Designing a minibinder against a polymerase nucleotidyl transferase domain

How can a binder complement a surface where aromatic rings lie among hydroxyl groups and charged side chains? Rings offer nonpolar contact, but covering their polar neighbors takes away water that the binder must somehow replace. The target posing this problem is a polymerase nucleotidyl transferase domain-containing protein from Actinomycetes.

Target sequence: MAQDLALDLDAIARVCERYGVERLRLFGSALSEGFDPARSDVDLLIDYHEGIRRTSRDYFALKDELEEIIGHPVDLVQSRNLRNPYIAHTVFSTARDIYAA

Starting minibinder: PLSKEEKIEKYKKAIEIAKEILALGEGEREERIKKAREFLKVFSEVQPSDAEAAYDMIMPDLEDGKEDFEMFKENIRDFKDYLERKLEKLEKQ

Predicted structure:
Amino acid sequence: MAQDLALDLDAIARVCERYGVERLRLFGSALSEGFDPARSDVDLLIDYHEGIRRTSRDYFALKDELEEIIGHPVDLVQSRNLRNPYIAHTVFSTARDIYAA
Amino acid sequence: PLSKEEKIEKYKKAIEIAKEILALGEGEREERIKKAREFLKVFSEVQPSDAEAAYDMIMPDLEDGKEDFEMFKENIRDFKDYLERKLEKLEKQ
């Protein structure tokens, strides 16, 4: 199965709560049949609760903690930064929730 | 895709530009803008998934003249420290 990426959802939820994450979704190559765990970054769509301040230190700390839990490098993409509407539509329609507050 | 050697060179270059930025004073805003743009260009080549976040944390307040100078330096230092960790990890492979 193309879903051989095993995720510790409880650990992910605890980290997301700590950093004020409202929603975290998996998208991109991790959902495909061609996912190569030795070479692939894991693409994550992230949405924060309104009013959460995000410093550069917090950004990298969250990224590091998620990478430790997931066991792969992660790419964090904020939903508001998907500016091409055709790409955004594809991403939003195929992404799968792994955390929602 | 960049080779390992190309990544190492670009990490080192981005770290050097960050050091140059940190040596600039509060009154050197135009030079900080110039160097921050150079930094982000190289940073985006080795950390493309982080490029928009880095730009958003560094450039809007700097370009508007609204930056808190000490927070700006702290952000640049955080990016430099992150790149140093990535470089060290890559060199051990």

All structures and binding changes described here are computed predictions, not experimental observations. The binder meets the target with helices 3 and 4. Each candidate is made from, and compared with, the best design so far, called the parent.

What follows from the binder replacements Met57Leu in helix 3 and Asn75Gln in helix 4?

Prediction: The candidate is a better predicted binder and becomes the parent. Leu57 lies against target Thr55, Ser56 and Tyr59, as methionine does. The longer Gln75 keeps a hydrogen bond to target Ser56 and adds one to its backbone, while binder Asp78 loses its bond to that serine. Neither replacement can be credited separately.

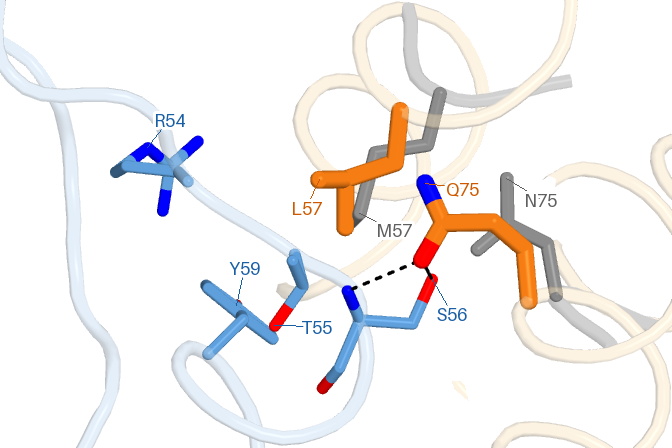
Met57Leu and Asn75Gln near target Arg54, Thr55, Ser56 and Tyr59, with old side chains gray, new ones orange and target residues blue. Dashes in these pictures mark polar contacts in a single prediction; only those that persist from model to model count as bonds in the text.

How does Asp50Leu in helix 3 fare?

Prediction: It is strongly disfavored by the calculation. The parent's Asp50 hydrogen-bonds to target Tyr59 and forms a salt bridge with target Lys63. Leucine can do neither, which plausibly explains the result, although the candidate cannot be placed reliably on the target.

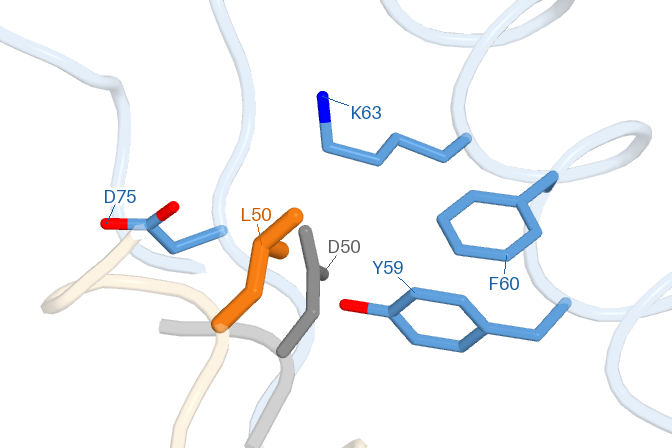
Asp50Leu with target Tyr59, Phe60, Lys63 and Asp75.

What do Gln75Lys, Tyr82Ala and Arg85Ser do together in helix 4?

Prediction: The modelled interaction gets much weaker, and the parent stays. The replacements remove the glutamine bonded to target Ser56, the ring resting on target Phe60 and the arginine paired with target Asp64. No dependable bound arrangement emerges, and any of these changes could be responsible.

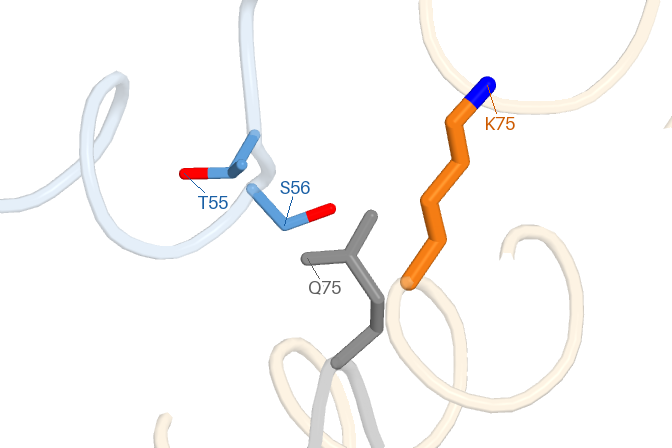
Gln75Lys beside target Thr55 and Ser56.

What is the effect of Ala18Gly in helix 1?

Prediction: It is computed to be favorable and is carried forward. Neither residue touches the target steadily, so direct contact offers no explanation. Elsewhere, binder Asp78 regains its hydrogen bond to target Ser56 and shifts its packing from target Arg57 to Phe60, while binder Phe79 reaches target Tyr59. The salt bridge from binder Arg85 to target Asp64 disappears.

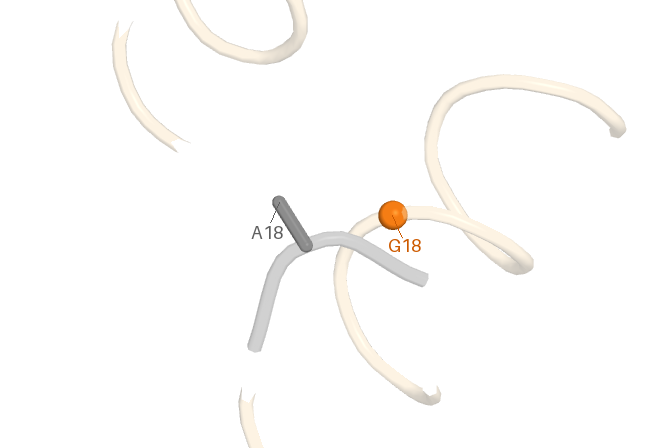
Ala18Gly, with no target residue close enough to draw.

How does the pair Glu52Ser in helix 3 and Asp78Thr in helix 4 compare with the parent?

Prediction: This is a poorer predicted binder and is set aside. Position 52 trades packing against target Asn81 for a hydrogen bond from its own backbone. Thr78 still touches target Ser56 and Phe60 but lacks aspartate's hydrogen bond to the serine. That loss may matter, though the replacements are not separated.

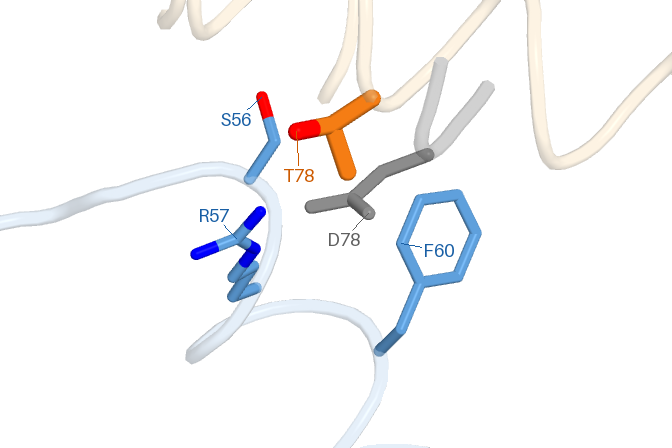
Asp78Thr with target Ser56, Arg57 and Phe60.

What happens with Glu74Gln, Gln75Arg and Asp78Ser in helix 4?

Prediction: The combination is computed to be highly unfavorable. In the parent, Glu74 pairs with target Arg57, and Gln75 and Asp78 hydrogen-bond to target Ser56. Removing acids and adding a positive charge near a target arginine probably spoils the charge match, but the modelled complex is too uncertain to show new contacts.

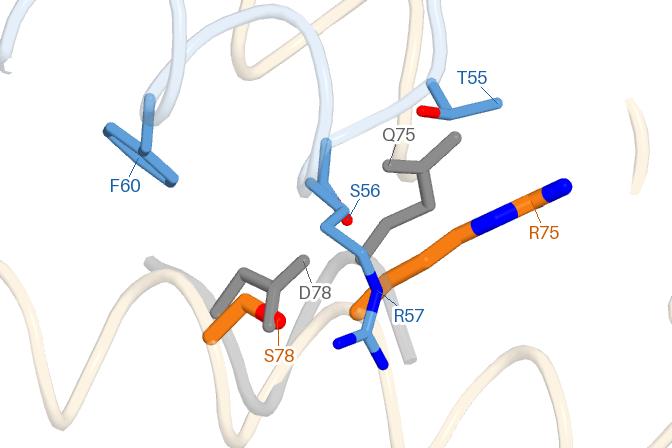
Asp78Ser and Gln75Arg near target Thr55, Ser56, Arg57 and Phe60.

What does Glu52Met do in helix 3?

Prediction: The modelled interaction gets stronger, making this the new parent. Methionine, like glutamate, rests against target Asn81, and an uncharged side chain may be cheaper to withdraw from water there. The contacts alone do not explain the gain: binder Leu57 loses touch with target Tyr59, and binder Gln75 loses its hydrogen bond to the side chain of target Ser56.

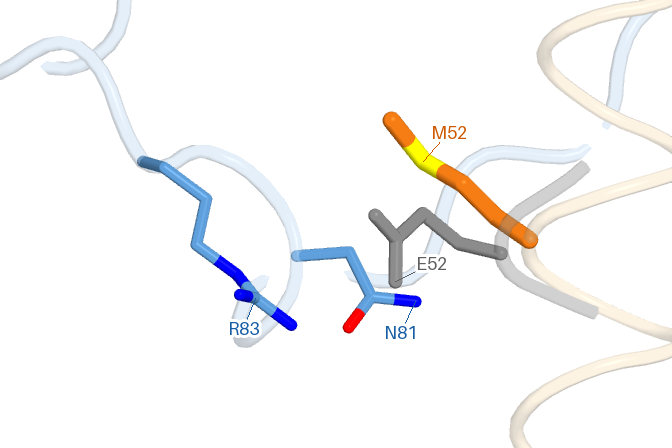
Glu52Met beside target Asn81 and Arg83.

How does the calculation treat Asp50Ile in helix 3?

Prediction: The candidate is a far poorer predicted binder. Isoleucine touches target Tyr59 and Lys63 but cannot supply aspartate's hydrogen bond or salt bridge. Hydrogen bonds from binder Ser49 to target Asp75 and from binder Asp56 to target Asn81 also vanish, and gains elsewhere, including a salt bridge from binder Asp56 to target Arg54, do not compensate. Together with Asp50Leu, this suggests that nonpolar bulk cannot stand in for the carboxylate.

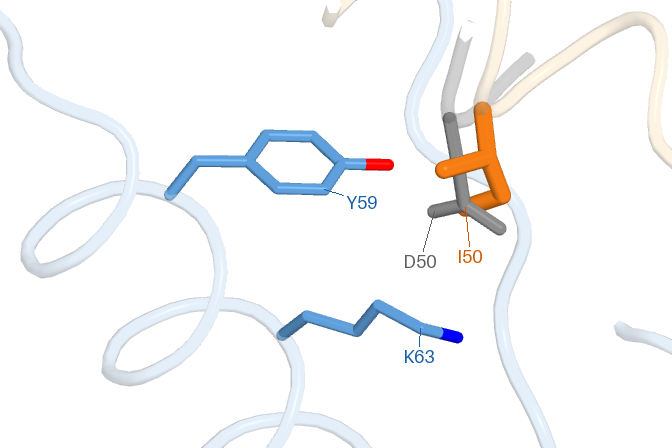
Asp50Ile with target Tyr59 and Lys63.

What comes of adding a hydroxyl through Phe79Tyr in helix 4?

Prediction: The calculation disfavors it, so phenylalanine stays. Phe79 nestles against target Ser56, Tyr59 and Phe60, whereas tyrosine misses Tyr59. Binder Leu57 also loses contact with target Thr55 and Ser56, although binder Asp78 gains a salt bridge to target Arg57. The hydroxyl may fit poorly into this closely packed patch.

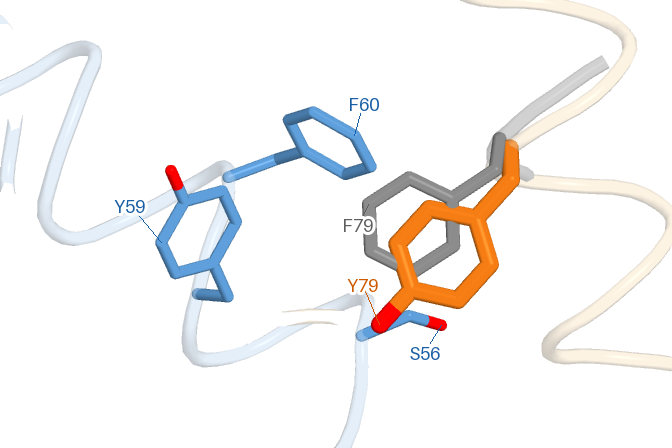
Phe79Tyr among target Ser56, Tyr59 and Phe60.

What results from Ser49Ala in helix 3 with Met71Leu and Tyr82Phe in helix 4?

Prediction: The set is favored by the calculation, and all three enter the parent. Ala49 touches target Asp75 without serine's hydrogen bond, Leu71 preserves the contact with target Thr55, and Phe82 stays on target Phe60 while leaving Lys63. Binder Glu74 gains packing against target Arg57, but binder Asp50 comes near the like charge of target Asp75. Shedding hydroxyls may make burial cheaper, though no single replacement is isolated.

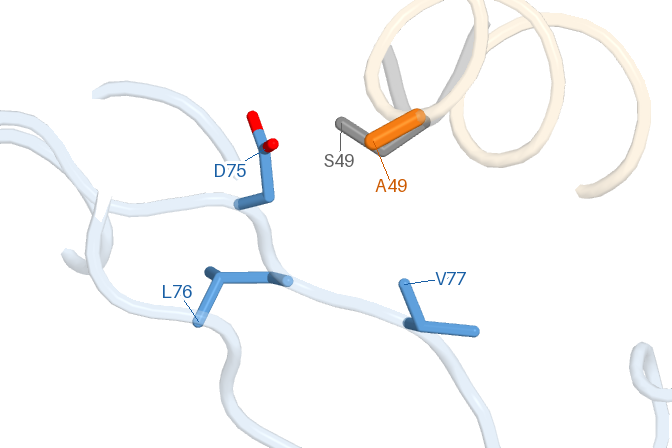
Ser49Ala near target Asp75, Leu76 and Val77.

How does Leu57Asp in helix 3 turn out?

Prediction: The modelled interaction gets far weaker. Leucine lies along target Arg54, Thr55 and Ser56, and aspartate exchanges that packing for a salt bridge to Arg54. Binder Leu71 also loses target Thr55, and binder Gln75 loses its bond to the backbone of target Ser56. A new charge pair apparently cannot repay the lost fit.

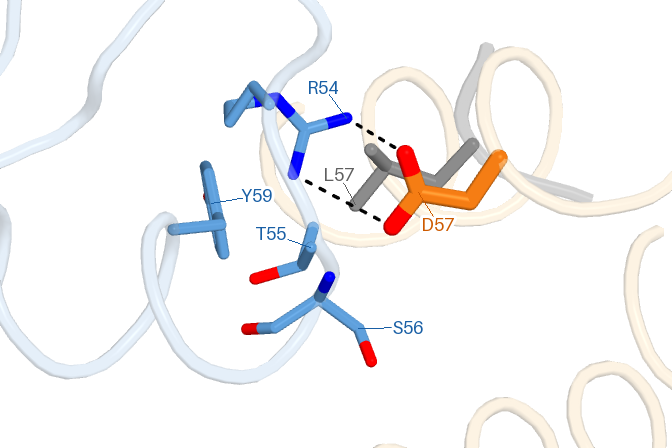
Leu57Asp with target Arg54, Thr55, Ser56 and Tyr59.

What about Lys10Arg in helix 1 with Lys73Arg in helix 4?

Prediction: Predicted binding is about the same, and the parent is retained. Both replacements conserve positive charge, and neither position has a lasting contact with the target.

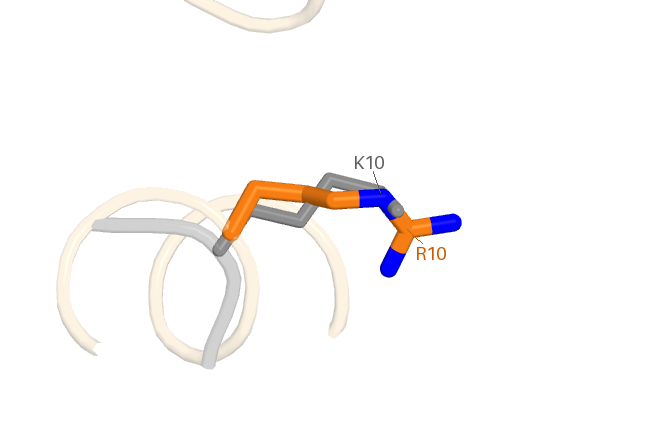
Lys10Arg, with no target residue near enough to show.

How do Lys13Glu in helix 1 and Arg32Leu in helix 2 affect the design?

Prediction: They are computed to be roughly neutral and are not kept. The binder becomes more negative, but at positions that do not engage the target before or after.

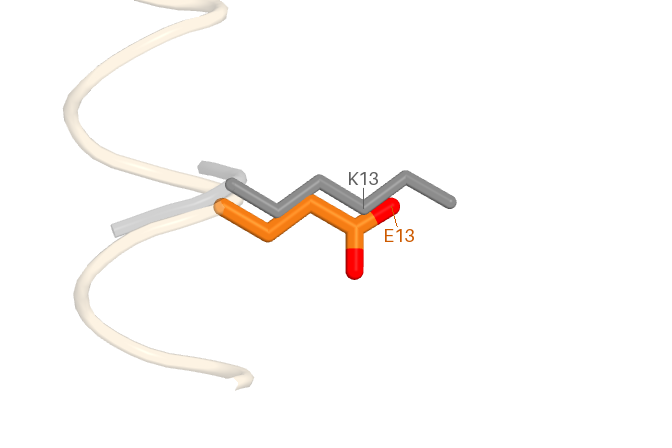
Lys13Glu, with no target residue in drawing range.

What follows from Glu16Lys in helix 1 with Lys89Glu and Lys92Ala in helix 4?

Prediction: The modelled interaction is essentially unchanged, so the parent stands. None of these positions steadily touches the target. Although helix 4 forms part of the interface, its end lies beyond the contact patch.

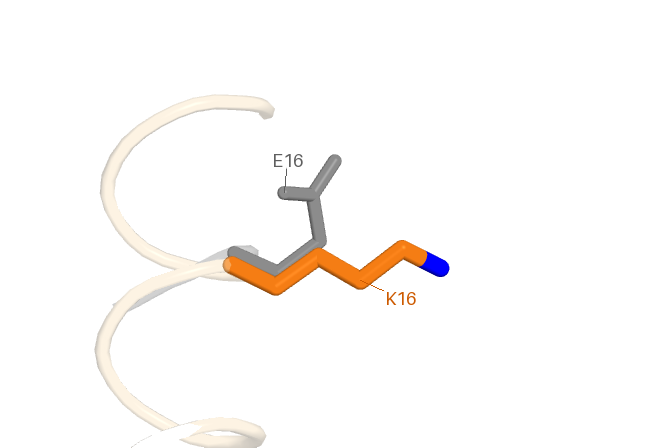
Glu16Lys, with the target too distant to draw.

What does Ala36Leu do in helix 2?

Prediction: The calculation has no clear preference, and alanine stays. Neither side chain holds a target contact. Binder Leu57 regains its packing against target Tyr59, without evident benefit.

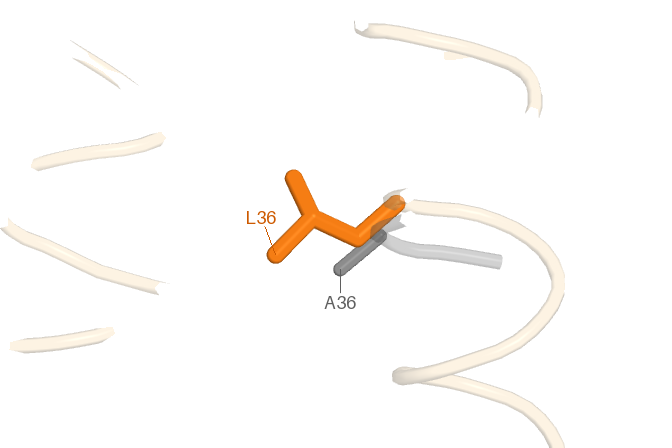
Ala36Leu, with no target residue close enough to appear.

How does Tyr11Phe in helix 1 fare?

Prediction: The candidate is a comparable predicted binder and is not adopted. With or without its hydroxyl, this ring makes no persistent contact with the target.

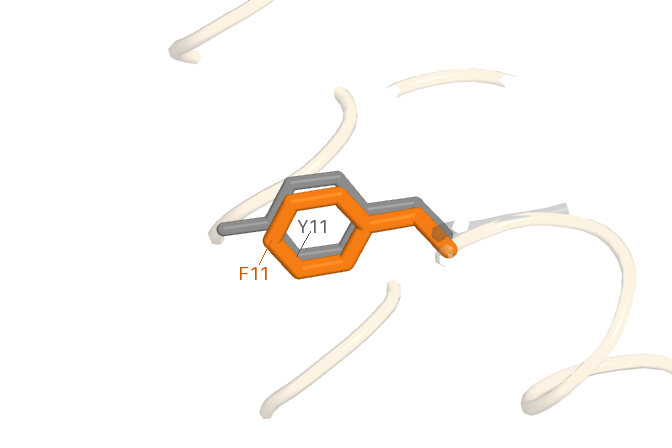
Tyr11Phe, shown without target residues because none is nearby.

What is the outcome of Asp61Asn in helix 3 with Glu74Tyr and Phe79Leu in helix 4?

Prediction: The set is computed to be unfavorable. Asn61 gives up the salt bridge to target Arg53, and Tyr74 replaces the one to target Arg57 with a hydrogen bond. Leu79 reaches target Phe60 but no longer Ser56 or Tyr59, and binder Leu71 loses target Thr55. Lost charge pairing and reduced packing could both contribute.

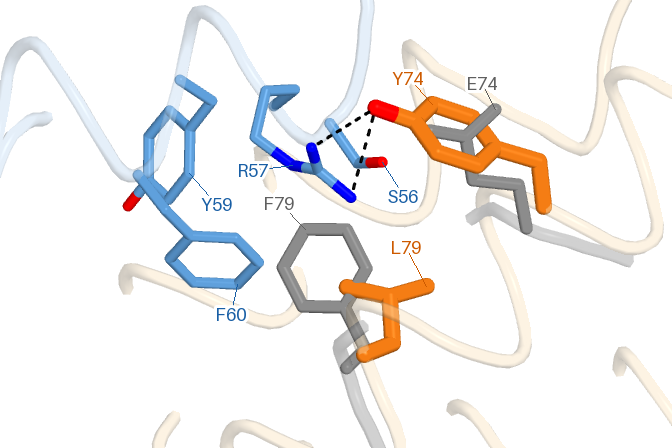
Glu74Tyr and Phe79Leu with target Ser56, Arg57, Tyr59 and Phe60.

What happens with Phe43Met in helix 2?

Prediction: The modelled interaction stays about level, and the parent remains. Neither the ring nor the flexible chain replacing it consistently meets the target.

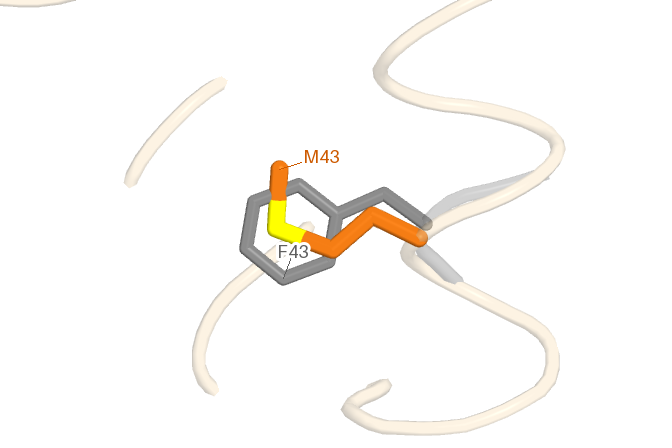
Phe43Met, with no target residue near enough to include.

What does the charge reversal Glu88Lys do in helix 4?

Prediction: It is neither favored nor disfavored to any clear degree by the calculation, and it is not kept. Neither charge finds a steady partner on the target.

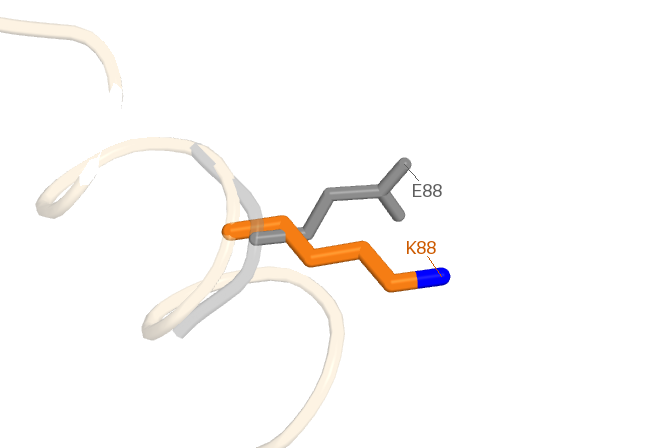
Glu88Lys, with no target residue within drawing distance.

The best design overall carries Ala18Gly, Ser49Ala, Glu52Met, Met57Leu, Met71Leu, Asn75Gln and Tyr82Phe. It is a far better predicted binder than the starting design, and its interface is modelled with confidence.

Final sequence: PLSKEEKIEKYKKAIEIGKEILALGEGEREERIKKAREFLKVFSEVQPADAMAAYDLIMPDLEDGKEDFELFKEQIRDFKDFLERKLEKLEKQ

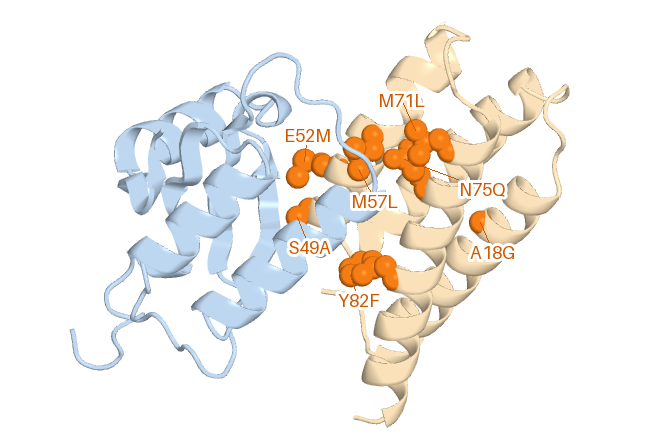
The whole final complex, with the target pale blue, the binder pale orange and side chains that differ from the start as orange spheres.

Against this target, the predictions favor nonpolar packing bordered by well-placed acids. Binder Leu57 covers the target stretch from Arg54 to Ser56, binder Ala53 and Phe79 meet target Tyr59, and binder Phe79 and Phe82 meet target Phe60. Methionine at binder position 52 is preferred to glutamate beside target Asn81. Binder Ala49, Leu71 and Phe82 are supported only as a group, and the benefit of binder Gly18 appears indirect.

Among the polar positions, the clearest computed preference is for binder Asp50, which engages target Tyr59 and Lys63. The favored design also pairs binder Asp61 with target Arg53 and binder Glu74 with target Arg57, and hydrogen-bonds binder Gln75 and Asp78 to target Ser56, although these positions are varied only in combinations.

The predictions argue against a nonpolar side chain at binder position 50, an acid at 57 and an added hydroxyl at 79. They also disfavor combinations that put a positive charge at 75 or remove the acids at 61, 74 or 78.